A nanobody against the HicB family antitoxin of Vagococcus fluvialis

The surface this nanobody covers is a patch of beta strands and adjoining loops, where leucine, tyrosine and phenylalanine side chains lie among amides and carboxylates. It belongs to the HicB family antitoxin of a type II toxin-antitoxin system from Vagococcus fluvialis.

Target sequence: MELVEYVAVFQELNDQFYVFFPDLPGVETFGNSLVASKEEAEKILQDSIIDTSNIPVATNIGRFEELYPKDILSLVQAKI

Starting nanobody: QVQLVESGGGLVQAGGSLRLSCAASGRTISTYVVGWFRQAPGKEREIVGAILPNSRLTYYADSVRGRVTISRDYAQNTVYLQMNSLKPEDTAVYYCAAAEGWVFREIPKPSLYDYWGQGTQVTVSS

Predicted starting complex, target first:
């Protein structure tokens, strides 16, 4: 099993979470709890990977900690 | 410039439903966050919900979550607020507002929004 890993950014507003992947434009989702939003993030990341021969480069999480200092960041894995 | 006009307000019995429309002119608003706000007498203007530019993603205030749905009609340059199971507490003037630039945590703040409609009255009787 081969895995790729991307940073997801979680922005909370009133227990609703907007989730996006800065390295993967247009890959975004919602969740009604942190747990649900993590599940949605895993699902949408996996669904976004169609062509395993041309996978975008993943940026180090430290860069996104600088860009999104108030947001929850998590590494999310997908099988390739 | 963008002009927004709300419609669809009126008197409705508690438990009923109402669909509000926010028609935009001047520019297409498909790339804008569109928020619905309401203001009851003696209260501050509060967020009801918003739809993000990609139209799949919506935010709803807790007081209405599960009872409202926001949608877009790109061809009509219009955003709708469908309200169900209406309560007397939902009585207010309802406003739509649009913002071209946005950050998710700012969506409930009226100051995010550059363009506002004049409002439509919704009255829910018991």
């Amino acid at each position: 099993m081969e895995l790729v890993e991307y940073v997801a950014v979680f922005q909370e507003l009133n227990d609703q979470f907007y989730v996006f992947f800065p390295d993967l434009p247009g890959v975004e989702t919602f969740g009604n709890s942190l747990v649900a939003s993590k599940e949605e993030a895993e699902k949408i990341l996996q669904d976004s990977i169609i062509d395993t021969s041309n996978i975008p480069v993943a940026t180090n999480i430290g860069r996104f900690e600088e860009l999104y200092p108030k947001d929850i960041l998590s590494l999310v894995q997908a099988k390739i | 410039q963008v002009q927004l006009v709300e419609s669809g307000g009126g008197l409705v019995q508690a438990g009923g439903s109402l669909r509000l429309s926010c028609a935009a002119s001047g520019r297409t608003i498909s790339t804008y966050v569109v928020g619905w706000f309401r203001q009851a007498p003696g209260k501050e203007r509060e967020i009801v919900g918003a739809i993000l530019p990609n139209s799949r993603l919506t935010y709803y205030a807790d007081s209405v979550r599960g009872r409202v749905t926001i949608s877009r009609d790109y061809a009509q340059n219009t955003v709708y607020l469908q309200m169900n199971s209406l309560k007397p507490e939902d009585t207010a003037v309802y406003y739509c507002a649009a913002a071209e630039g946005w950050v998710f945590r700012e969506i409930p703040k009226p100051s995010l929004y550059d363009y506002w409609g004049q409002g439509t009255q919704v009255t829910v009787s018991s």

Residues are numbered sequentially along each chain, not by an antibody scheme. Every verdict on binding here is computed from the interface of a predicted structure, and nothing is measured.

At the start, the binder's CDR2 lays L52 and L57 against target Y18, and Y59 against target L13, N14 and Q16. From CDR3, W102 meets target Y18, P108 meets target L13, F104 touches both, and R105 pairs with target D71. Each variant carries one or more swaps in the binder and is compared with the parent sequence, the best design up to that point.

F104Y, in CDR3, is disfavored by the calculation. The phenylalanine rests against target Q11, L13, Y18 and F30, whereas the tyrosine variant cannot be placed reliably. A hydroxyl is costly to bury without a partner, which may be the difficulty in this sequence.

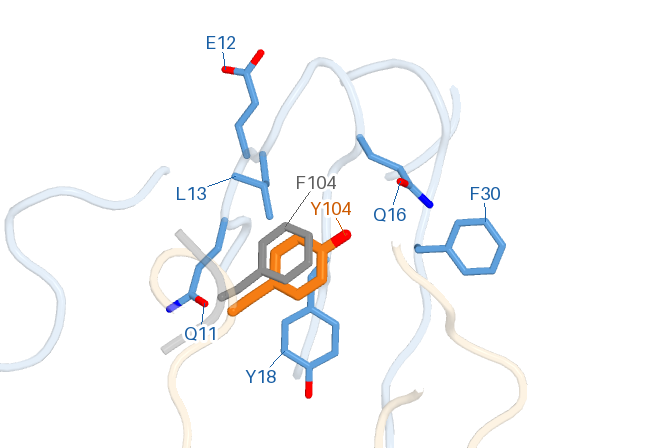
F104Y near target Q11, L13, Y18 and F30, with the old side chain gray, the new one orange and the target's residues blue. Dashes in these pictures mark polar contacts in a single prediction; the description keeps to bonds found in a majority of the models.

F104L is computed to be unfavorable. Leucine keeps the position hydrophobic, yet no dependable complex emerges. The contacts with target Y18 and F30 may need the broad face of a ring.

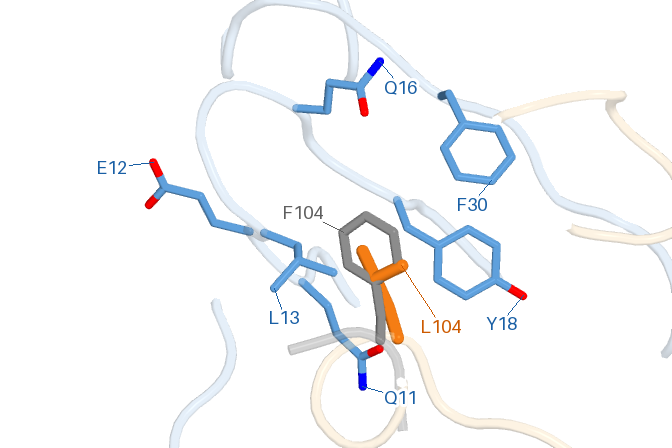
F104L beside target Q11, L13, Y18 and F30.

R56H/Y59Q/F104I/R105Q, spanning CDR2 and CDR3, is strongly disfavored by the calculation. Binder R56 has no steady contact to lose, but the other swaps remove two rings that touch target L13 and the salt bridge to target D71. The binder's placement becomes uncertain, and no single swap can be blamed.

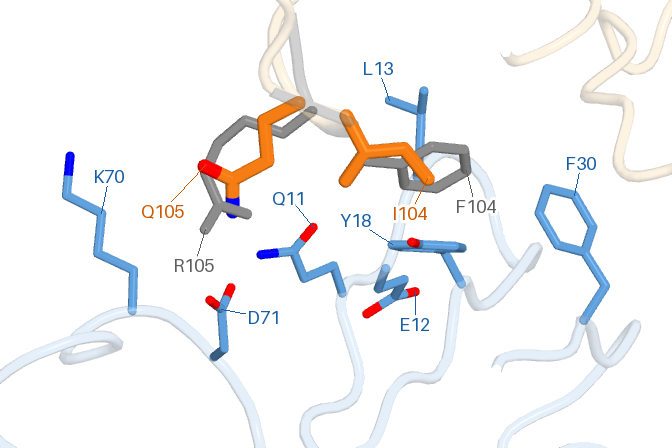
F104I and R105Q laid onto the parent's pose, with target L13, Y18, F30 and D71.

The calculation strongly favors R105Y, in CDR3. Where arginine forms a salt bridge with target D71, tyrosine makes a hydrogen bond to it and also lies against target Q11 and L13. An exposed ion pair often gains little over solvation by water, so the advantage plausibly comes from adding ring contact while keeping a polar link. This variant becomes the parent sequence.

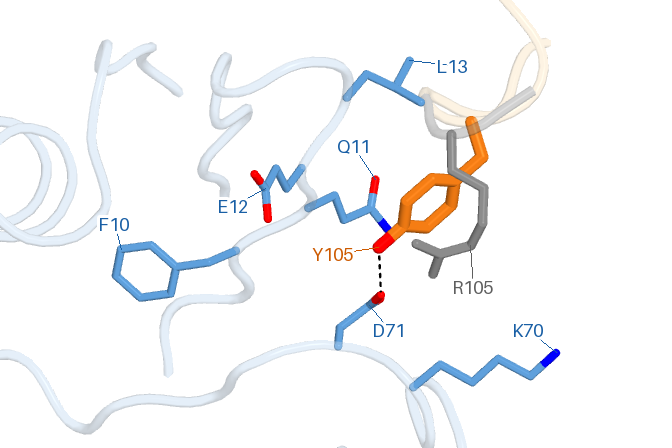
R105Y with target Q11, L13 and D71.

Y105I is computed to be highly unfavorable. Isoleucine is nonpolar but has neither a flat ring for target Q11 and L13 nor a hydroxyl for target D71, and the model finds no convincing arrangement. Hydrophobicity alone appears insufficient here.

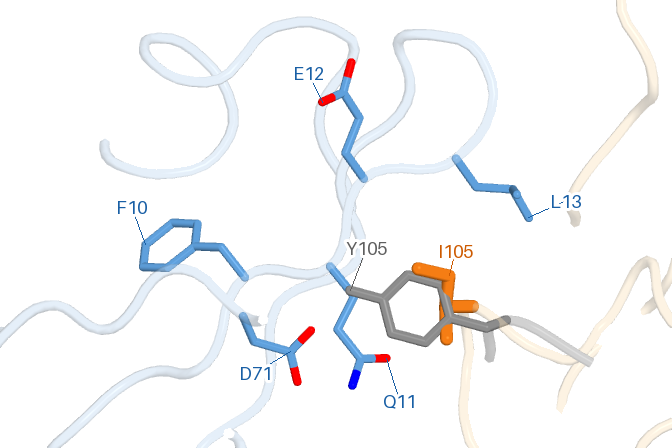
Y105I near target Q11, L13 and D71.

With Y105N, the design is strongly disfavored by the calculation, and its docking is unresolved. Asparagine can donate a hydrogen bond, but it is probably too short to reach target D71 while covering target Q11 as tyrosine does.

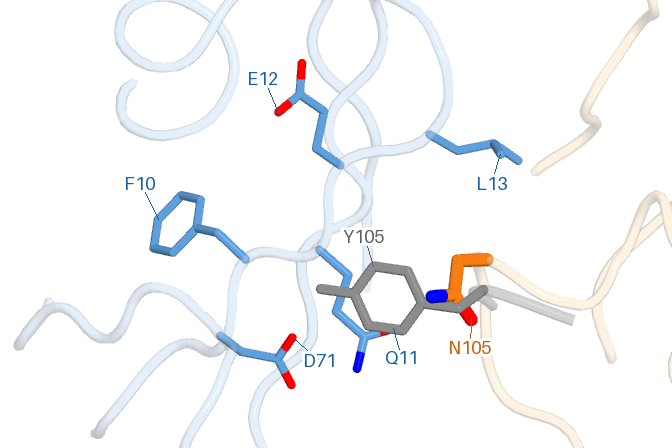
Y105N beside target Q11, L13 and D71.

Y105G is computed to be very unfavorable. Glycine removes the side chain that meets target Q11, L13 and D71 and may also loosen the loop, leaving no trustworthy pose. The parent sequence keeps Y105.

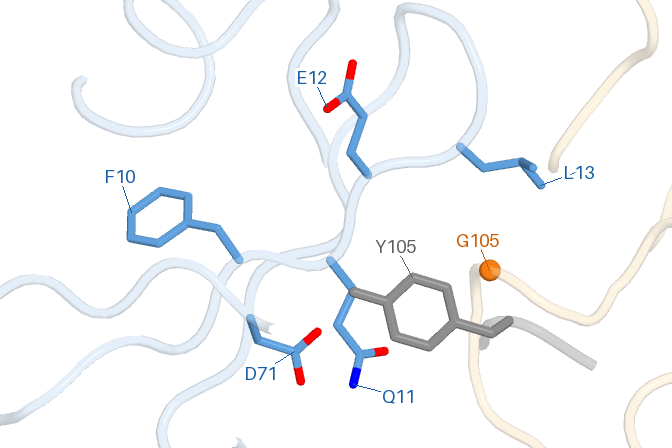
Y105G with target Q11, L13 and D71.

The calculation disfavors L57N/T58Y/Y59F/F104Y, although the complex remains well defined. Binder N57 keeps the leucine's contacts with target T29 and F30 but loses target E28, and binder Y58 settles against target F30, which threonine only grazes. Binder F59 stays on the same stretch of target without the hydrogen bond to N14, while binder Y104 retains target Q11, L13 and Y18 but not F30. The losses seem to outweigh the gain, though their shares cannot be separated.

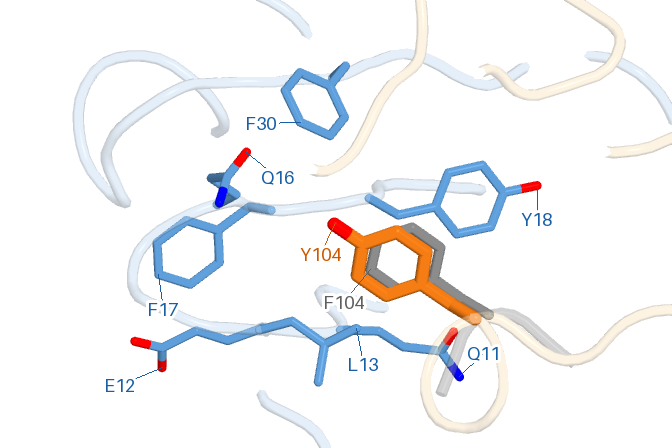
The F104Y swap of this variant, among target Q11, L13, Y18 and F30.

L52I/P53K/S55K/F104Y is computed to be strongly unfavorable. In the parent sequence, L52 touches target Y18 and F30, while P53 and S55 only brush target E28. Lysines might in principle pair with that carboxylate, but no reliable complex is predicted. Losing the proline and moving the branch point at 52 could reshape CDR2, although the contacts do not identify a cause.

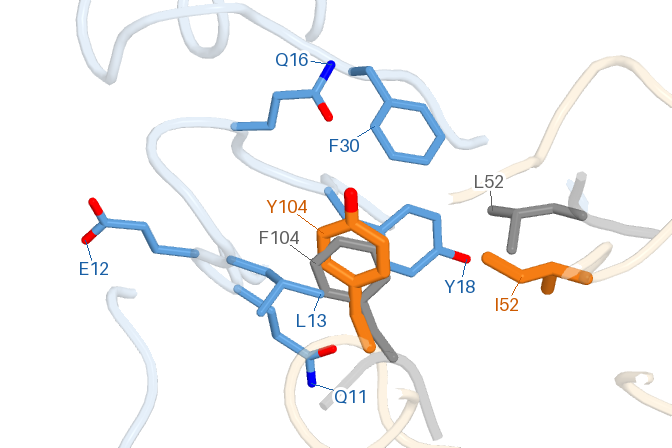
F104Y and L52I with target L13, Y18 and F30.

F104Y alone, now in the presence of binder Y105, is favored by the calculation. The ring keeps target Q11, L13 and Y18, gives up target F30, and gains target E12 and Q16, with a hydrogen bond to the Q16 backbone. That bond probably pays for burying the hydroxyl.

The same swap is unfavorable next to R105, so its value depends on its neighbor, perhaps because Y105 helps position the loop. The result also suggests that the two preceding variants suffer from their CDR2 swaps. The parent sequence now carries F104Y/R105Y.

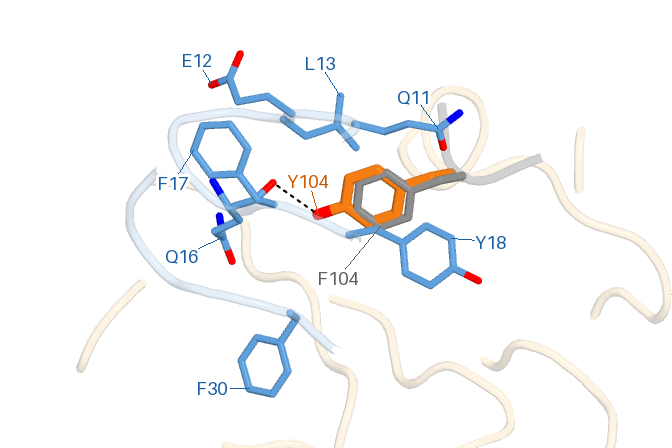
F104Y among target Q11, E12, L13, Q16 and Y18.

L52F/Y59V/Y104R/Y105D is heavily disfavored by the calculation, with no settled position for the binder. It replaces three hydrogen-bonding tyrosines and enlarges the residue facing target Y18. Binder D105 may also repel target D71, but that effect is not isolated.

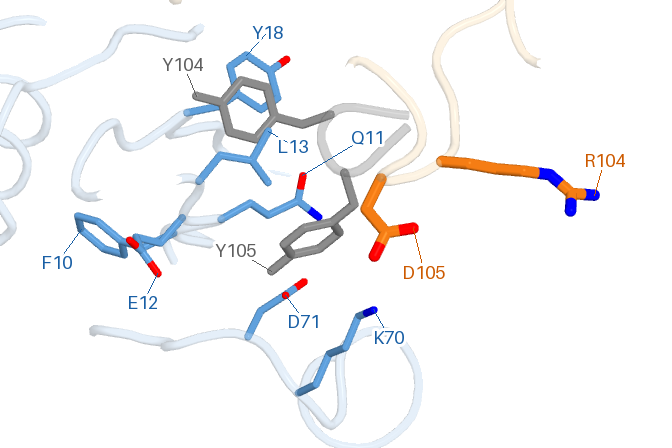
Y104R and Y105D laid onto the parent's pose, with target Q11, L13, Y18 and D71.

L52A, in CDR2, is computed to be highly unfavorable. Leucine leans on the ring of target Y18, and with alanine the complex is no longer predicted with confidence. A methyl group presumably falls short of the ring, so even this modest-looking contact appears important.

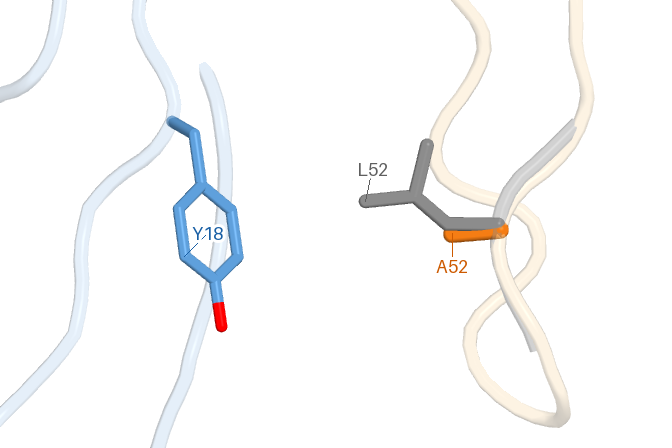
L52A laid onto the parent's pose, beside target Y18.

The calculation strongly disfavors Y104N. Tyrosine spans target Q11, L13 and Y18 while bonding to the backbone of target Q16, and the asparagine variant has no reliable fit. A small amide likely supplies polarity without the necessary reach or surface.

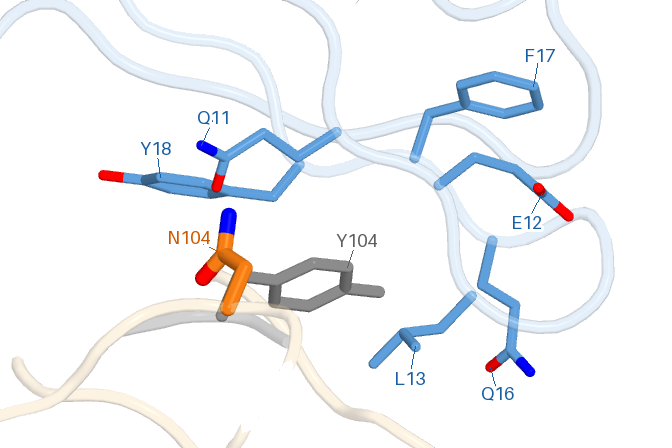
Y104N on the parent's pose, with target Q11, L13, Q16 and Y18.

Y59Q, in CDR2, is computed to be very unfavorable. Tyrosine covers target L13 and Q16 and forms a hydrogen bond with target N14. Glutamine can also form hydrogen bonds, yet the docking becomes doubtful, which points to the ring as the important feature.

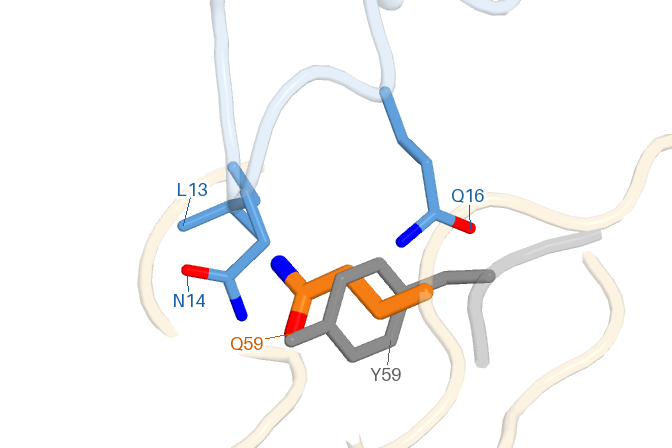
Y59Q on the parent's pose, with target L13, N14 and Q16.

L57V is strongly disfavored by the calculation. This CDR2 leucine stretches across target Y18, E28, T29 and F30, and the valine variant yields no credible complex. One carbon shorter, valine may be unable to bridge the two strands.

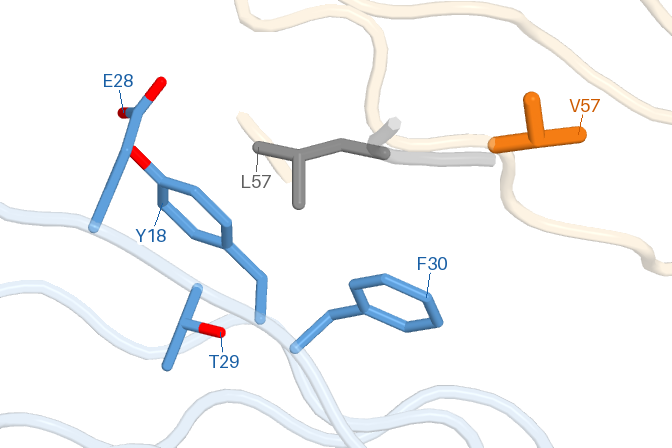
L57V laid onto the parent's pose, near target Y18, E28, T29 and F30.

Y104D is computed to be highly unfavorable, leaving the binder's orientation undetermined. Aspartate removes the ring from target L13 and Y18 and would put a charge against largely nonpolar surface, probably at a steep cost in desolvation.

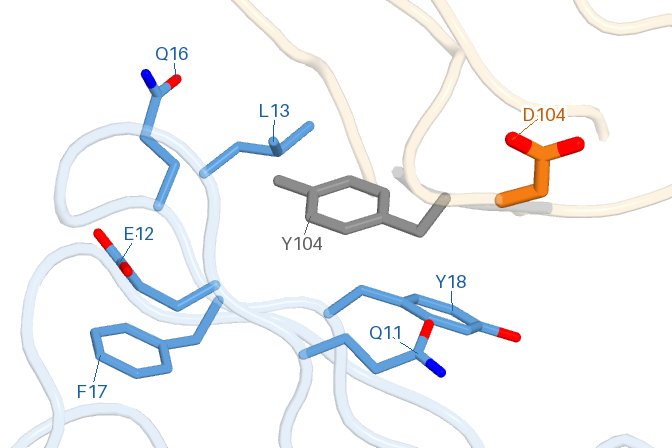
Y104D on the parent's pose, among target E12, L13, Q16 and Y18.

L57I/T58A/Y59W/V103S is favored by the calculation and is carried forward. Binder I57 preserves the leucine's contacts with target Y18, E28, T29 and F30. Binder W59 covers target L13, N14 and Q16, exchanging the hydrogen bond to N14 for one to the L13 backbone. Binder A58 only skims the target, S103 has no steady contact, like the valine before it, and the unchanged I107 now reaches target L13. The larger ring and NH donor of tryptophan offer a plausible explanation, but no variant tests that swap alone.

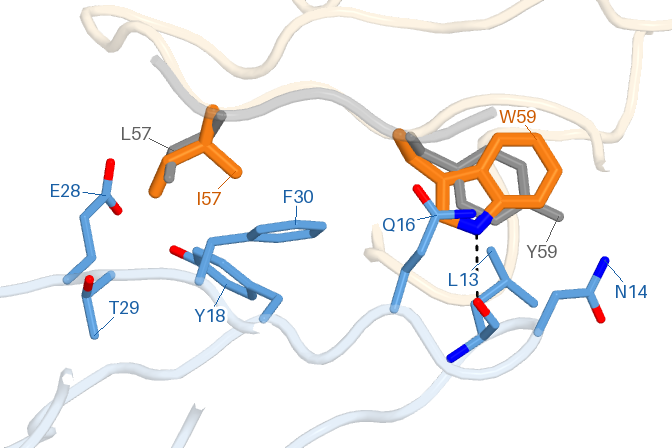
L57I and Y59W with target L13, N14, Q16, Y18 and F30.

This variant is the best overall. It carries L57I/T58A/Y59W/V103S/F104Y/R105Y, has a confidently predicted interface, and is strongly favored over the starting design by the calculation.

Final nanobody: QVQLVESGGGLVQAGGSLRLSCAASGRTISTYVVGWFRQAPGKEREIVGAILPNSRIAWYADSVRGRVTISRDYAQNTVYLQMNSLKPEDTAVYYCAAAEGWSYYEIPKPSLYDYWGQGTQVTVSS

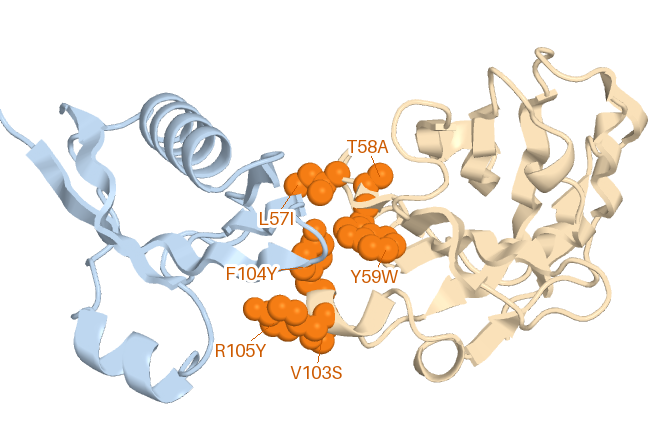
The final complex, with the target pale blue, the binder pale orange and the side chains that differ from the start as orange spheres.

Against this target, the predictions favor aromatic side chains that both cover surface and offer a hydrogen bond. On the binder, these are tyrosine at 105 for target Q11 and D71, tyrosine at 104 for target L13, Y18 and the Q16 backbone once Y105 is present, and tryptophan or tyrosine at 59 for target L13, N14 and Q16. They also favor aliphatic side chains with enough reach: leucine at 52 for target Y18, and leucine or isoleucine at 57 for target Y18 and E28 to F30. Binder W102, I107 and P108 add nonpolar contact, and framework Y60 and R65 add hydrogen bonds, though none is tested by a swap. For predicted binding, the changes to avoid are shortening 52 or 57 and replacing the rings at 59, 104 or 105 with nonaromatic side chains.